The most distinctive feature of this site is an aspartate on a target loop. It offers a binder a negative charge to answer, beside a helix that carries both a glutamate and a greasy face. The target is a thioredoxin-like fold domain-containing protein from Bacteria, and the sequence shown may be one domain of it. The binder is an antibody Fv, a heavy and a light variable domain. The structures and the changes in binding described here are alike a computational model's predictions; none was observed in an experiment.

Target sequence: MKILVFSKKDISVIEENYLKDFYDTLQRDNYEVVPVDTEEVDGIAKAEIYDIYSTPSVVVTTNDGTFIQGWKGEIPPLSEVKYYLLT

Starting design, heavy then light: VH: QVQLQQSGPGLVKPSQTLSLTCGISGDSVSKLFVRWNWLRQSPSRGLEWLGRTLYQVGWKNDYAVSMKSRITINPDTSRNQFSLQLNSVTPEDTAVYYCARLLHSPDEVYMGGMDVWGRGTLVTVSS VL: QSVLTQPPSASGTPGQRVTISCSGSSSNIGSFLVNWYQQVPGKPPKLLIYYNSYRPSGVSDRFSGSKSGTSASLAISGLQSEDEADYYCEAADSNRPGRVFGGGTKLTVL

In silico complex, binder last:
Amino acid sequence: MKILVFSKKDISVIEENYLKDFYDTLQRDNYEVVPVDTEEVDGIAKAEIYDIYSTPSVVVTTNDGTFIQGWKGEIPPLSEVKYYLLT
Amino acid sequence: QVQLQQSGPGLVKPSQTLSLTCGISGDSVSKLFVRWNWLRQSPSRGLEWLGRTLYQVGWKNDYAVSMKSRITINPDTSRNQFSLQLNSVTPEDTAVYYCARLLHSPDEVYMGGMDVWGRGTLVTVSS
Amino acid sequence: QSVLTQPPSASGTPGQRVTISCSGSSSNIGSFLVNWYQQVPGKPPKLLIYYNSYRPSGVSDRFSGSKSGTSASLAISGLQSEDEADYYCEAADSNRPGRVFGGGTKLTVL
Repeated sequence: MKILVFSKKDISVIEENYLKDFYDTLQRDNYEVVPVDTEEVDGIAKAEIYDIYSTPSVVVTTNDGTFIQGWKGEIPPLSEVKYYLLT
Repeated sequence: QVQLQQSGPGLVKPSQTLSLTCGISGDSVSKLFVRWNWLRQSPSRGLEWLGRTLYQVGWKNDYAVSMKSRITINPDTSRNQFSLQLNSVTPEDTAVYYCARLLHSPDEVYMGGMDVWGRGTLVTVSS
Repeated sequence: QSVLTQPPSASGTPGQRVTISCSGSSSNIGSFLVNWYQQVPGKPPKLLIYYNSYRPSGVSDRFSGSKSGTSASLAISGLQSEDEADYYCEAADSNRPGRVFGGGTKLTVL
């Protein structure tokens, strides 16, 4: 399972700290968390693949990139994300 | 080589349903990261996106806002094809209709546009 | 009306460089990647440029694309008679599903 986190570089201090806690918790639990910079061509391409039109957003995928669940325009609680990480 | 074969009638009467089919060879209608699109082209409106179907967690369809009350796109995995139905047609629906593949793969360097197109089907809506 | 704005026509002589503009907004070109298509009369569109500036295999390096702000540009160097065609820009848009297109530019090689 992969967790894609779509964001721009220019985010608020509150959002930055929340994302850091989000990353730290998921990585500690040995999940693959992938930051996606939507100001870069490759990040925009990924946003278009998963129909992401706003940031921040979170998408959970299989290891081959198949969409499982997404939260568009928000960062969900960790418990909501972890629900979809069960195989 | 991926190829798209279009079929369907070229003449439709006003108020009836336009029905077209796009057959796929060299690829699968259920292939991940592939969007199967319908478009049309007329002198008055140019090139116009109508809708798409794709398979991820089940089938997902999206339609142009202007069309969504009249349009249906149906994938058919057993025949490896996808269809367009457009209800209640008027002469303003006269156009060349295209099907096209859009491949967005997270692991591919290549692709972000419609790289394979059908030959087009002229559909005339006339009494 | 097309969502993206292109000049309706462009022209040049063999060997010259010509550019075709595509003007959009922050909701499309400003936020998303631009593709370009070439359409020879009687044929379907052919993908010419994707991801702003990348060329598919088999497309000449005489074709180049770029994007700045809410505008994109297609450049054709070393113009040839077979470049005479219609050219369309295309992008995603955050305000509507699917793809938005320019009105097309008819290129004439004199």

Residues are numbered sequentially along each chain, not by an antibody scheme. The aspartate is target Asp51. In the starting model, heavy Arg35 and Arg52 both formed salt bridges with it, while heavy Asp62 placed a like charge nearby. Heavy His104 lay against target Glu48 and Ile49. On the light chain, Leu33 sat among target Val41, Ile44 and Ala45, Phe32 met Glu48 and Tyr53, and Arg99 paired with Glu48. Heavy Phe33 rested on target Gly65. This design was the first baseline, and each trial was compared with the baseline of its time.

## Trial 1: heavy 35 and light 32

The predicted change in binding for heavy arginine 35 to tryptophan with light phenylalanine 32 to isoleucine was a large decrease, and the baseline stayed. Arg35 had bonded to the backbone of target Ile49 and paired with Asp51; Phe32 had covered Glu48 and Tyr53. The model gave no dependable placement for either new side chain. Tryptophan has no positive charge to offer Asp51, which may have contributed, but the pair was not separated.

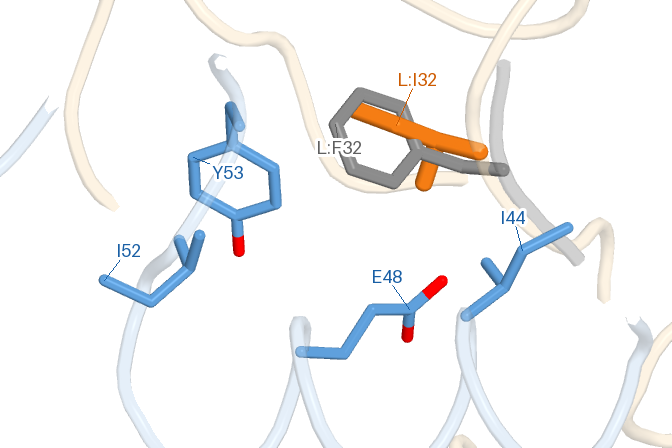
Close-up of light phenylalanine 32 to isoleucine near target Ile44, Glu48, Ile52 and Tyr53, with the old side chain in gray, the new one in orange and the target's residues in blue. The close-ups each come from a single predicted structure, whose polar contacts are dashed; a bond that most other predictions lack is treated as absent in the text.

## Trial 2: light 32 and light 33

Introducing light phenylalanine 32 to tyrosine with light leucine 33 to isoleucine was predicted to lower binding greatly, so the baseline was kept. Leu33 had filled a patch formed by target Val41, Ile44, Ala45 and Glu48, and its own backbone had hydrogen-bonded to Glu48. Neither replacement was placed reliably. Both swaps were modest in size, so this part of the site may tolerate little change, though the contacts cannot say which swap did the harm.

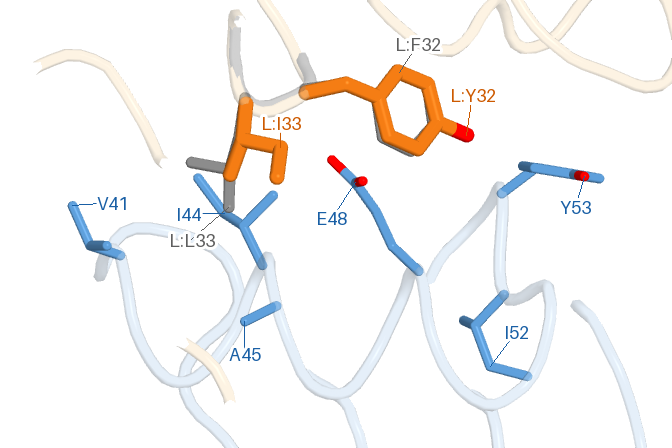
Close-up of light phenylalanine 32 to tyrosine and leucine 33 to isoleucine, the variant laid onto the earlier design's pose, with target Val41, Ile44, Ala45, Glu48, Ile52 and Tyr53.

## Trial 3: heavy 33

The binder was altered by heavy phenylalanine 33 to lysine, and its predicted grip on the target was thereby loosened. The baseline did not change. Phe33 had rested on target Gly65, whereas the lysine had no trustworthy position in the model. A likely reason is that a charged chain replaced an aromatic one without gaining a clear partner.

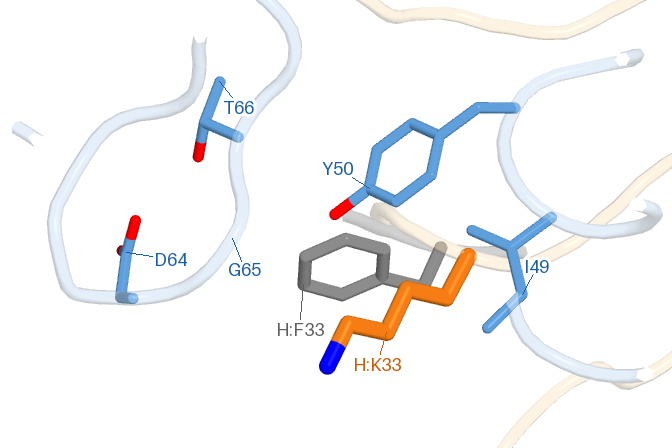
Close-up of heavy phenylalanine 33 to lysine near target Ile49, Tyr50, Asp64, Gly65 and Thr66.

## Trial 4: heavy 35 and heavy 111

What happened to predicted binding with heavy arginine 35 to lysine and heavy methionine 111 to proline was that it went up, and both swaps entered the baseline. Lys35 kept the positive charge and the salt bridge with target Asp51, and it hydrogen-bonded to the backbone of Glu48 as well as Ile49. Residue 111 had no steady target contact before or after. The extra bond may have helped, but the share owed to proline is unknown. There were costs too: heavy Glu108 now lay near the like charge of target Asp42, and light Ser94 lost its packing against Tyr53.

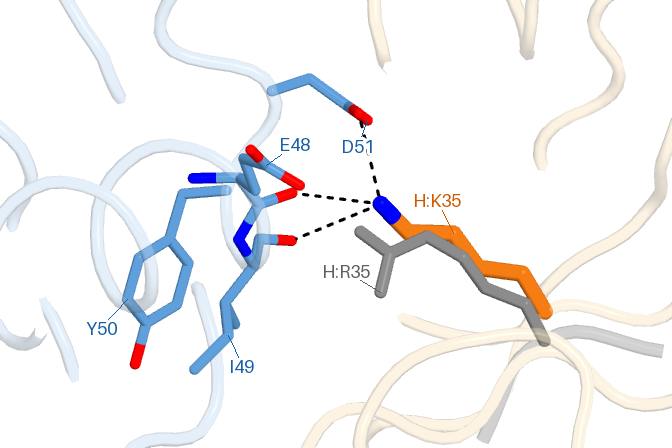
Close-up of heavy arginine 35 to lysine near target Glu48, Ile49, Tyr50 and Asp51.

## Trial 5: heavy 32

Relative to the baseline, heavy leucine 32 to asparagine made the antibody a better predicted binder of the target, and the swap was carried forward. Leu32 had only packed against target Thr66. Asn32 kept that packing and added a hydrogen bond to the threonine. A polar side chain plausibly suits this polar neighbor better than a purely greasy one.

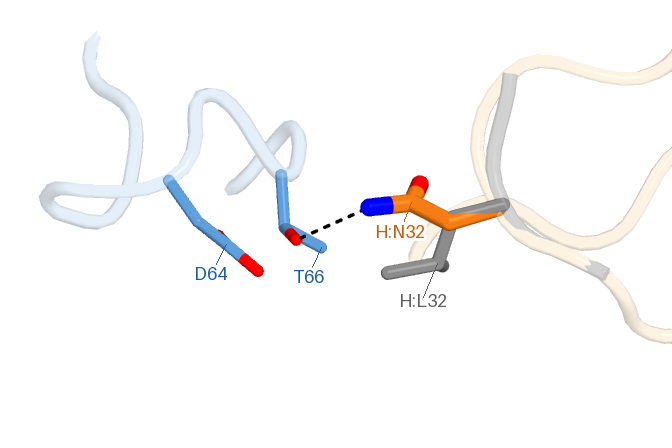
Close-up of heavy leucine 32 to asparagine near target Asp64 and Thr66.

## Trial 6: heavy 33

On the matter of heavy phenylalanine 33 to asparagine, predicted binding was essentially unaffected, and the baseline kept its phenylalanine. Phe33 had lain against target Gly65 and Thr66. Asn33 instead packed against Ile49 and hydrogen-bonded to the backbone of Gly65. Elsewhere, heavy Asn32 lost its bond to Thr66 and light Leu33 its packing on Glu48. These gains and losses may roughly have cancelled.

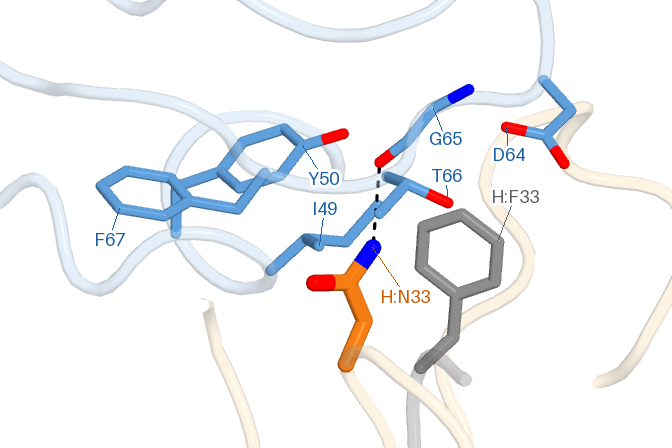
Close-up of heavy phenylalanine 33 to asparagine near target Ile49, Tyr50, Asp64, Gly65, Thr66 and Phe67.

## Trial 7: heavy 35 and heavy 104

The predicted change in binding for heavy lysine 35 to arginine with heavy histidine 104 to phenylalanine was a large decrease, and neither swap was kept. Arg35 reproduced every listed contact of Lys35, including the salt bridge with target Asp51. Phe104, like His104, packed against Glu48 and Ile49. The main loss was light Leu33's packing on Glu48. The contacts do not account for so large a drop.

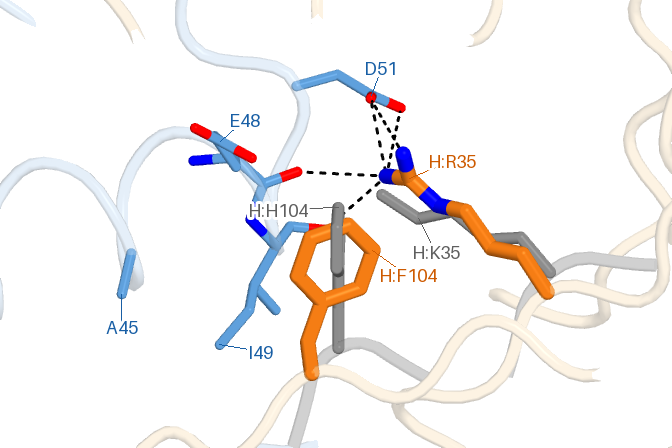
Close-up of heavy lysine 35 to arginine and histidine 104 to phenylalanine near target Ala45, Glu48, Ile49 and Asp51.

## Trial 8: heavy 35 and heavy 104

Introducing heavy lysine 35 to histidine with heavy histidine 104 to tyrosine was predicted to lower binding greatly, and the baseline stood. His35 made only slight contact with target Glu48 and Ile49, giving up the backbone bonds and the salt bridge with Asp51. Tyr104 still met Ile49 but no longer packed on Glu48. Heavy Lys60 formed a new salt bridge with Asp51, evidently not enough to compensate. The weakened contact at position 35 is a plausible cause, though the two swaps came together.

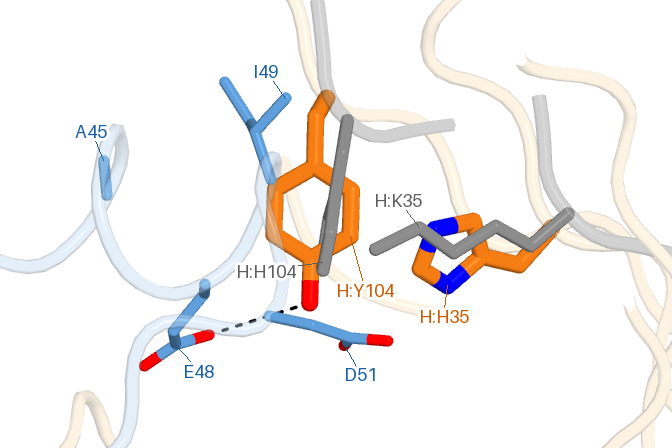
Close-up of heavy histidine 104 to tyrosine and lysine 35 to histidine near target Ala45, Glu48, Ile49 and Asp51.

## Trial 9: heavy 52 and light 99

The binder was altered by heavy arginine 52 to tryptophan and light arginine 99 to tyrosine, and its predicted grip was thereby loosened severely. The baseline was retained. Arg52 had paired with target Asp51, and Arg99 with Glu48. Neither aromatic replacement was placed with confidence. Both lack the positive charge that had answered an acidic residue, which probably mattered, although neither loss was tested alone.

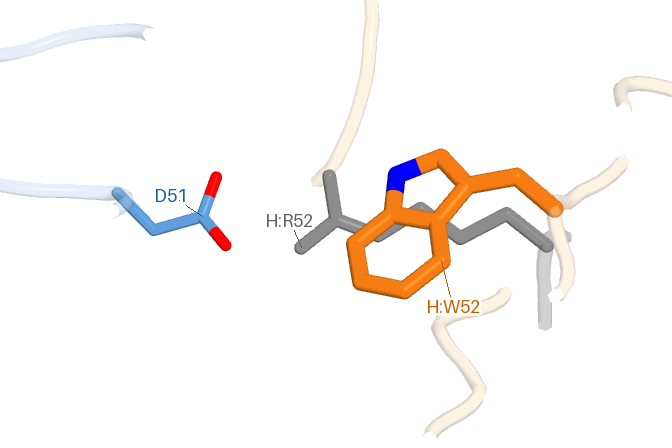
Close-up of heavy arginine 52 to tryptophan near target Asp51.

## Trial 10: heavy 33 and light 94

What happened to predicted binding with heavy phenylalanine 33 to tyrosine and light serine 94 to glycine was that it went down, so the baseline stayed. Tyr33 gained packing on target Ile49 and hydrogen bonds to the backbone of Asp64 and Gly65, while giving up Thr66. Residue 94 made only slight contact with Tyr53 before and after. On contacts alone the swap at 33 looked favorable, so they do not explain the result.

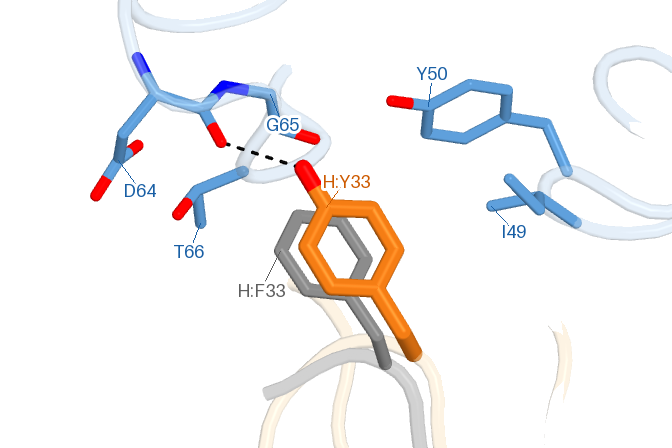
Close-up of heavy phenylalanine 33 to tyrosine near target Ile49, Tyr50, Asp64, Gly65 and Thr66.

## Trial 11: heavy 33 and light 51

Relative to the baseline, heavy phenylalanine 33 to asparagine with light tyrosine 51 to histidine made the antibody a better predicted binder, and both swaps were carried forward. Asn33 again packed on target Ile49 and bonded to the backbone of Gly65. His51 touched Val41 and Ala45 only lightly, where Tyr51 had packed on Ala45. Heavy Gln56 gained a bond to the backbone of Ile49, while Lys35 lost its own bond there. Because asparagine 33 alone had changed little, the histidine probably contributed, by itself or in combination, though its weak contacts do not show how.

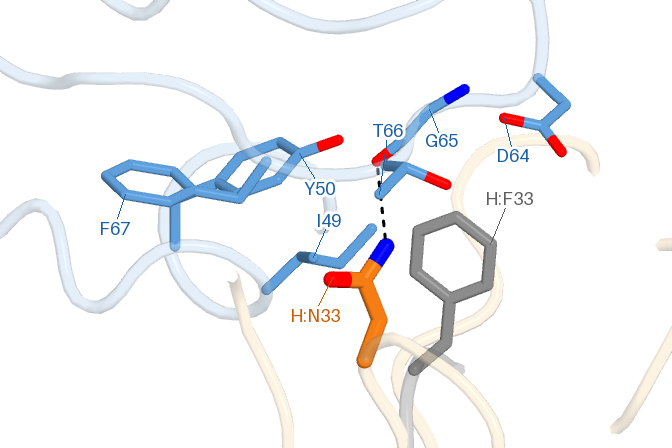
Close-up of heavy phenylalanine 33 to asparagine near target Ile49, Tyr50, Asp64, Gly65, Thr66 and Phe67.

## Trial 12: heavy 60

On the matter of heavy lysine 60 to arginine, predicted binding was about the same, and the baseline kept lysine. Lys60 had only grazed target Phe67, whereas Arg60 packed against it. Heavy Lys35 also regained its bond to the backbone of Ile49, and light Ser94 its packing on Tyr53. The positive charge was unchanged, which may be why so little shifted, though the added contacts brought no clear benefit.

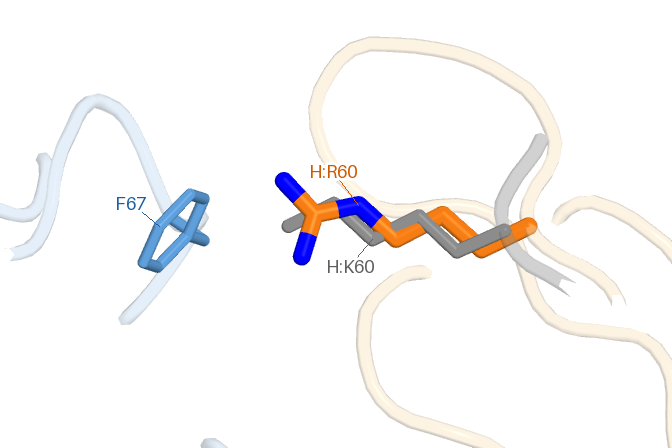
Close-up of heavy lysine 60 to arginine near target Phe67.

## Trial 13: heavy 33 and heavy 57

The predicted change in binding for heavy asparagine 33 to methionine with heavy valine 57 to tyrosine was a large decrease, and the baseline was unchanged. Met33 packed on target Ile49, Tyr50 and Phe67 but lost the hydrogen bond to the backbone of Gly65. Tyr57 kept Ile68 and lost Phe67, and heavy Gln56 lost its bond to Ile49. Lost polar contacts may have outweighed the added greasy ones.

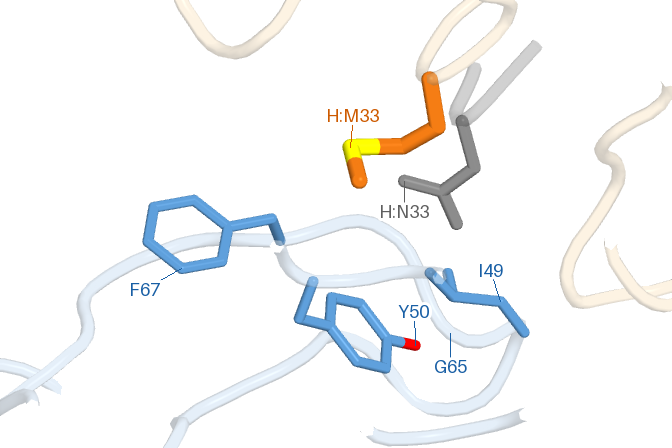
Close-up of heavy asparagine 33 to methionine near target Ile49, Tyr50, Gly65 and Phe67.

## Trial 14: heavy 104 and heavy 106

Introducing heavy histidine 104 to lysine with heavy proline 106 to phenylalanine was predicted to lower binding greatly, and neither swap was adopted. Lys104 still packed on target Glu48 and Ile49 and added a bond to the backbone of Glu48. Phe106 packed on Lys46, Ile49 and Tyr50, where Pro106 had only brushed Asp42 and Ala45. Gln56 again lost its bond to Ile49. The bulkier phenylalanine may have disturbed the fit, but the contacts do not settle it.

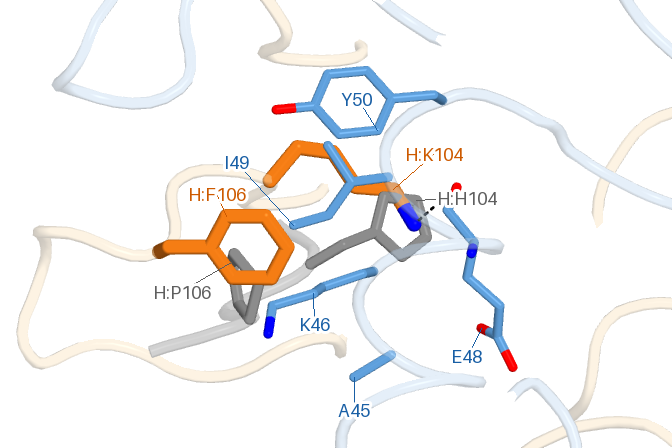
Close-up of heavy proline 106 to phenylalanine and histidine 104 to lysine, the old binder laid onto the new pose, with target Ala45, Lys46, Glu48, Ile49 and Tyr50.

## Trial 15: light 32 and light 33

The binder was altered by light phenylalanine 32 to leucine and light leucine 33 to isoleucine, and its predicted grip was thereby loosened greatly. The baseline stayed as it was. Leu32 still packed on target Tyr53 but not on Glu48. Ile33 kept Ile44, Ala45 and the bond from its backbone to Glu48, but lost Val41. The loss of the aromatic ring at 32 may have mattered, though the swaps were not separated.

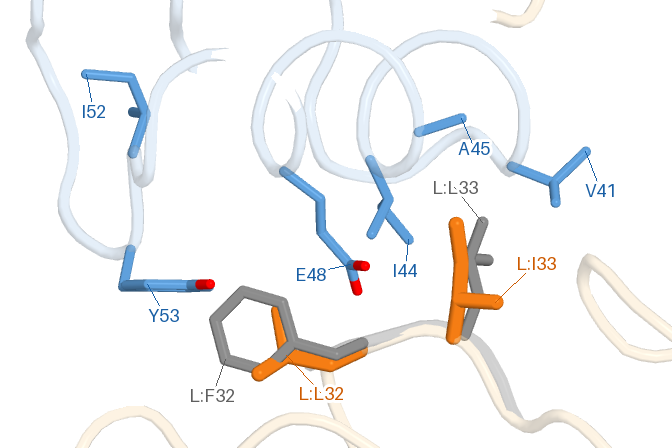
Close-up of light leucine 33 to isoleucine and phenylalanine 32 to leucine near target Val41, Ile44, Ala45, Glu48, Ile52 and Tyr53.

## The resulting design

The best design was therefore the one from trial 11. It carried heavy Asn32, Asn33, Lys35 and Pro111 and light His51, and was predicted to bind far better than the start. Its modelled interface was held with moderate confidence.

Best design, heavy then light: VH: QVQLQQSGPGLVKPSQTLSLTCGISGDSVSKNNVKWNWLRQSPSRGLEWLGRTLYQVGWKNDYAVSMKSRITINPDTSRNQFSLQLNSVTPEDTAVYYCARLLHSPDEVYPGGMDVWGRGTLVTVSS VL: QSVLTQPPSASGTPGQRVTISCSGSSSNIGSFLVNWYQQVPGKPPKLLIYHNSYRPSGVSDRFSGSKSGTSASLAISGLQSEDEADYYCEAADSNRPGRVFGGGTKLTVL

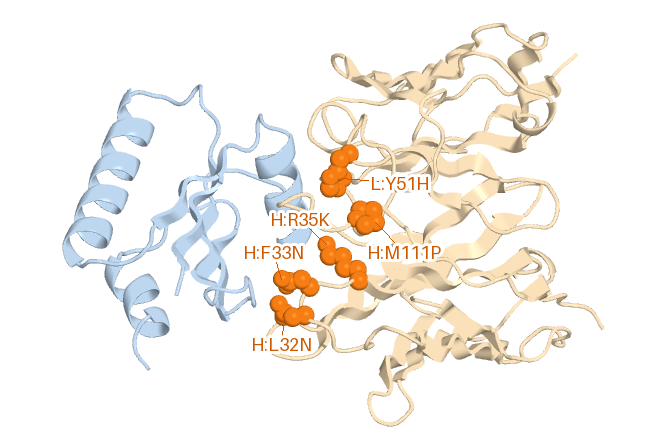
The whole final complex, with the target in pale blue, the binder in pale orange and the side chains that differ from the start as orange spheres.

## What this target wants from a binder

The predictions favored positive charge opposite the target's acidic residues. Heavy 35 and 52 faced Asp51, and light 99 faced Glu48. At heavy 35, lysine and arginine both made the salt bridge, while tryptophan and histidine appeared only in losing pairs. Arginine also lost when paired with phenylalanine 104, so the salt bridge alone did not secure binding. Aromatic replacements at heavy 52 and light 99 were best avoided, though they were tried only together.

Near Thr66 and Gly65, small polar side chains were favored. Asparagine at heavy 32 was supported on its own; at heavy 33 it merely equalled phenylalanine until it was joined by light His51. Lysine at 33 was worse alone, and tyrosine and methionine did poorly in company.

Against the helix, the predictions favored keeping light Phe32 and Leu33, and heavy His104 beside Glu48 and Ile49. Every replacement tried at these positions lost, but always alongside another swap, so the blame remains shared. The same doubt covers phenylalanine at heavy 106 and tyrosine at heavy 57. Heavy 60 accepted lysine or arginine equally. Added contacts were no guarantee of better predicted binding.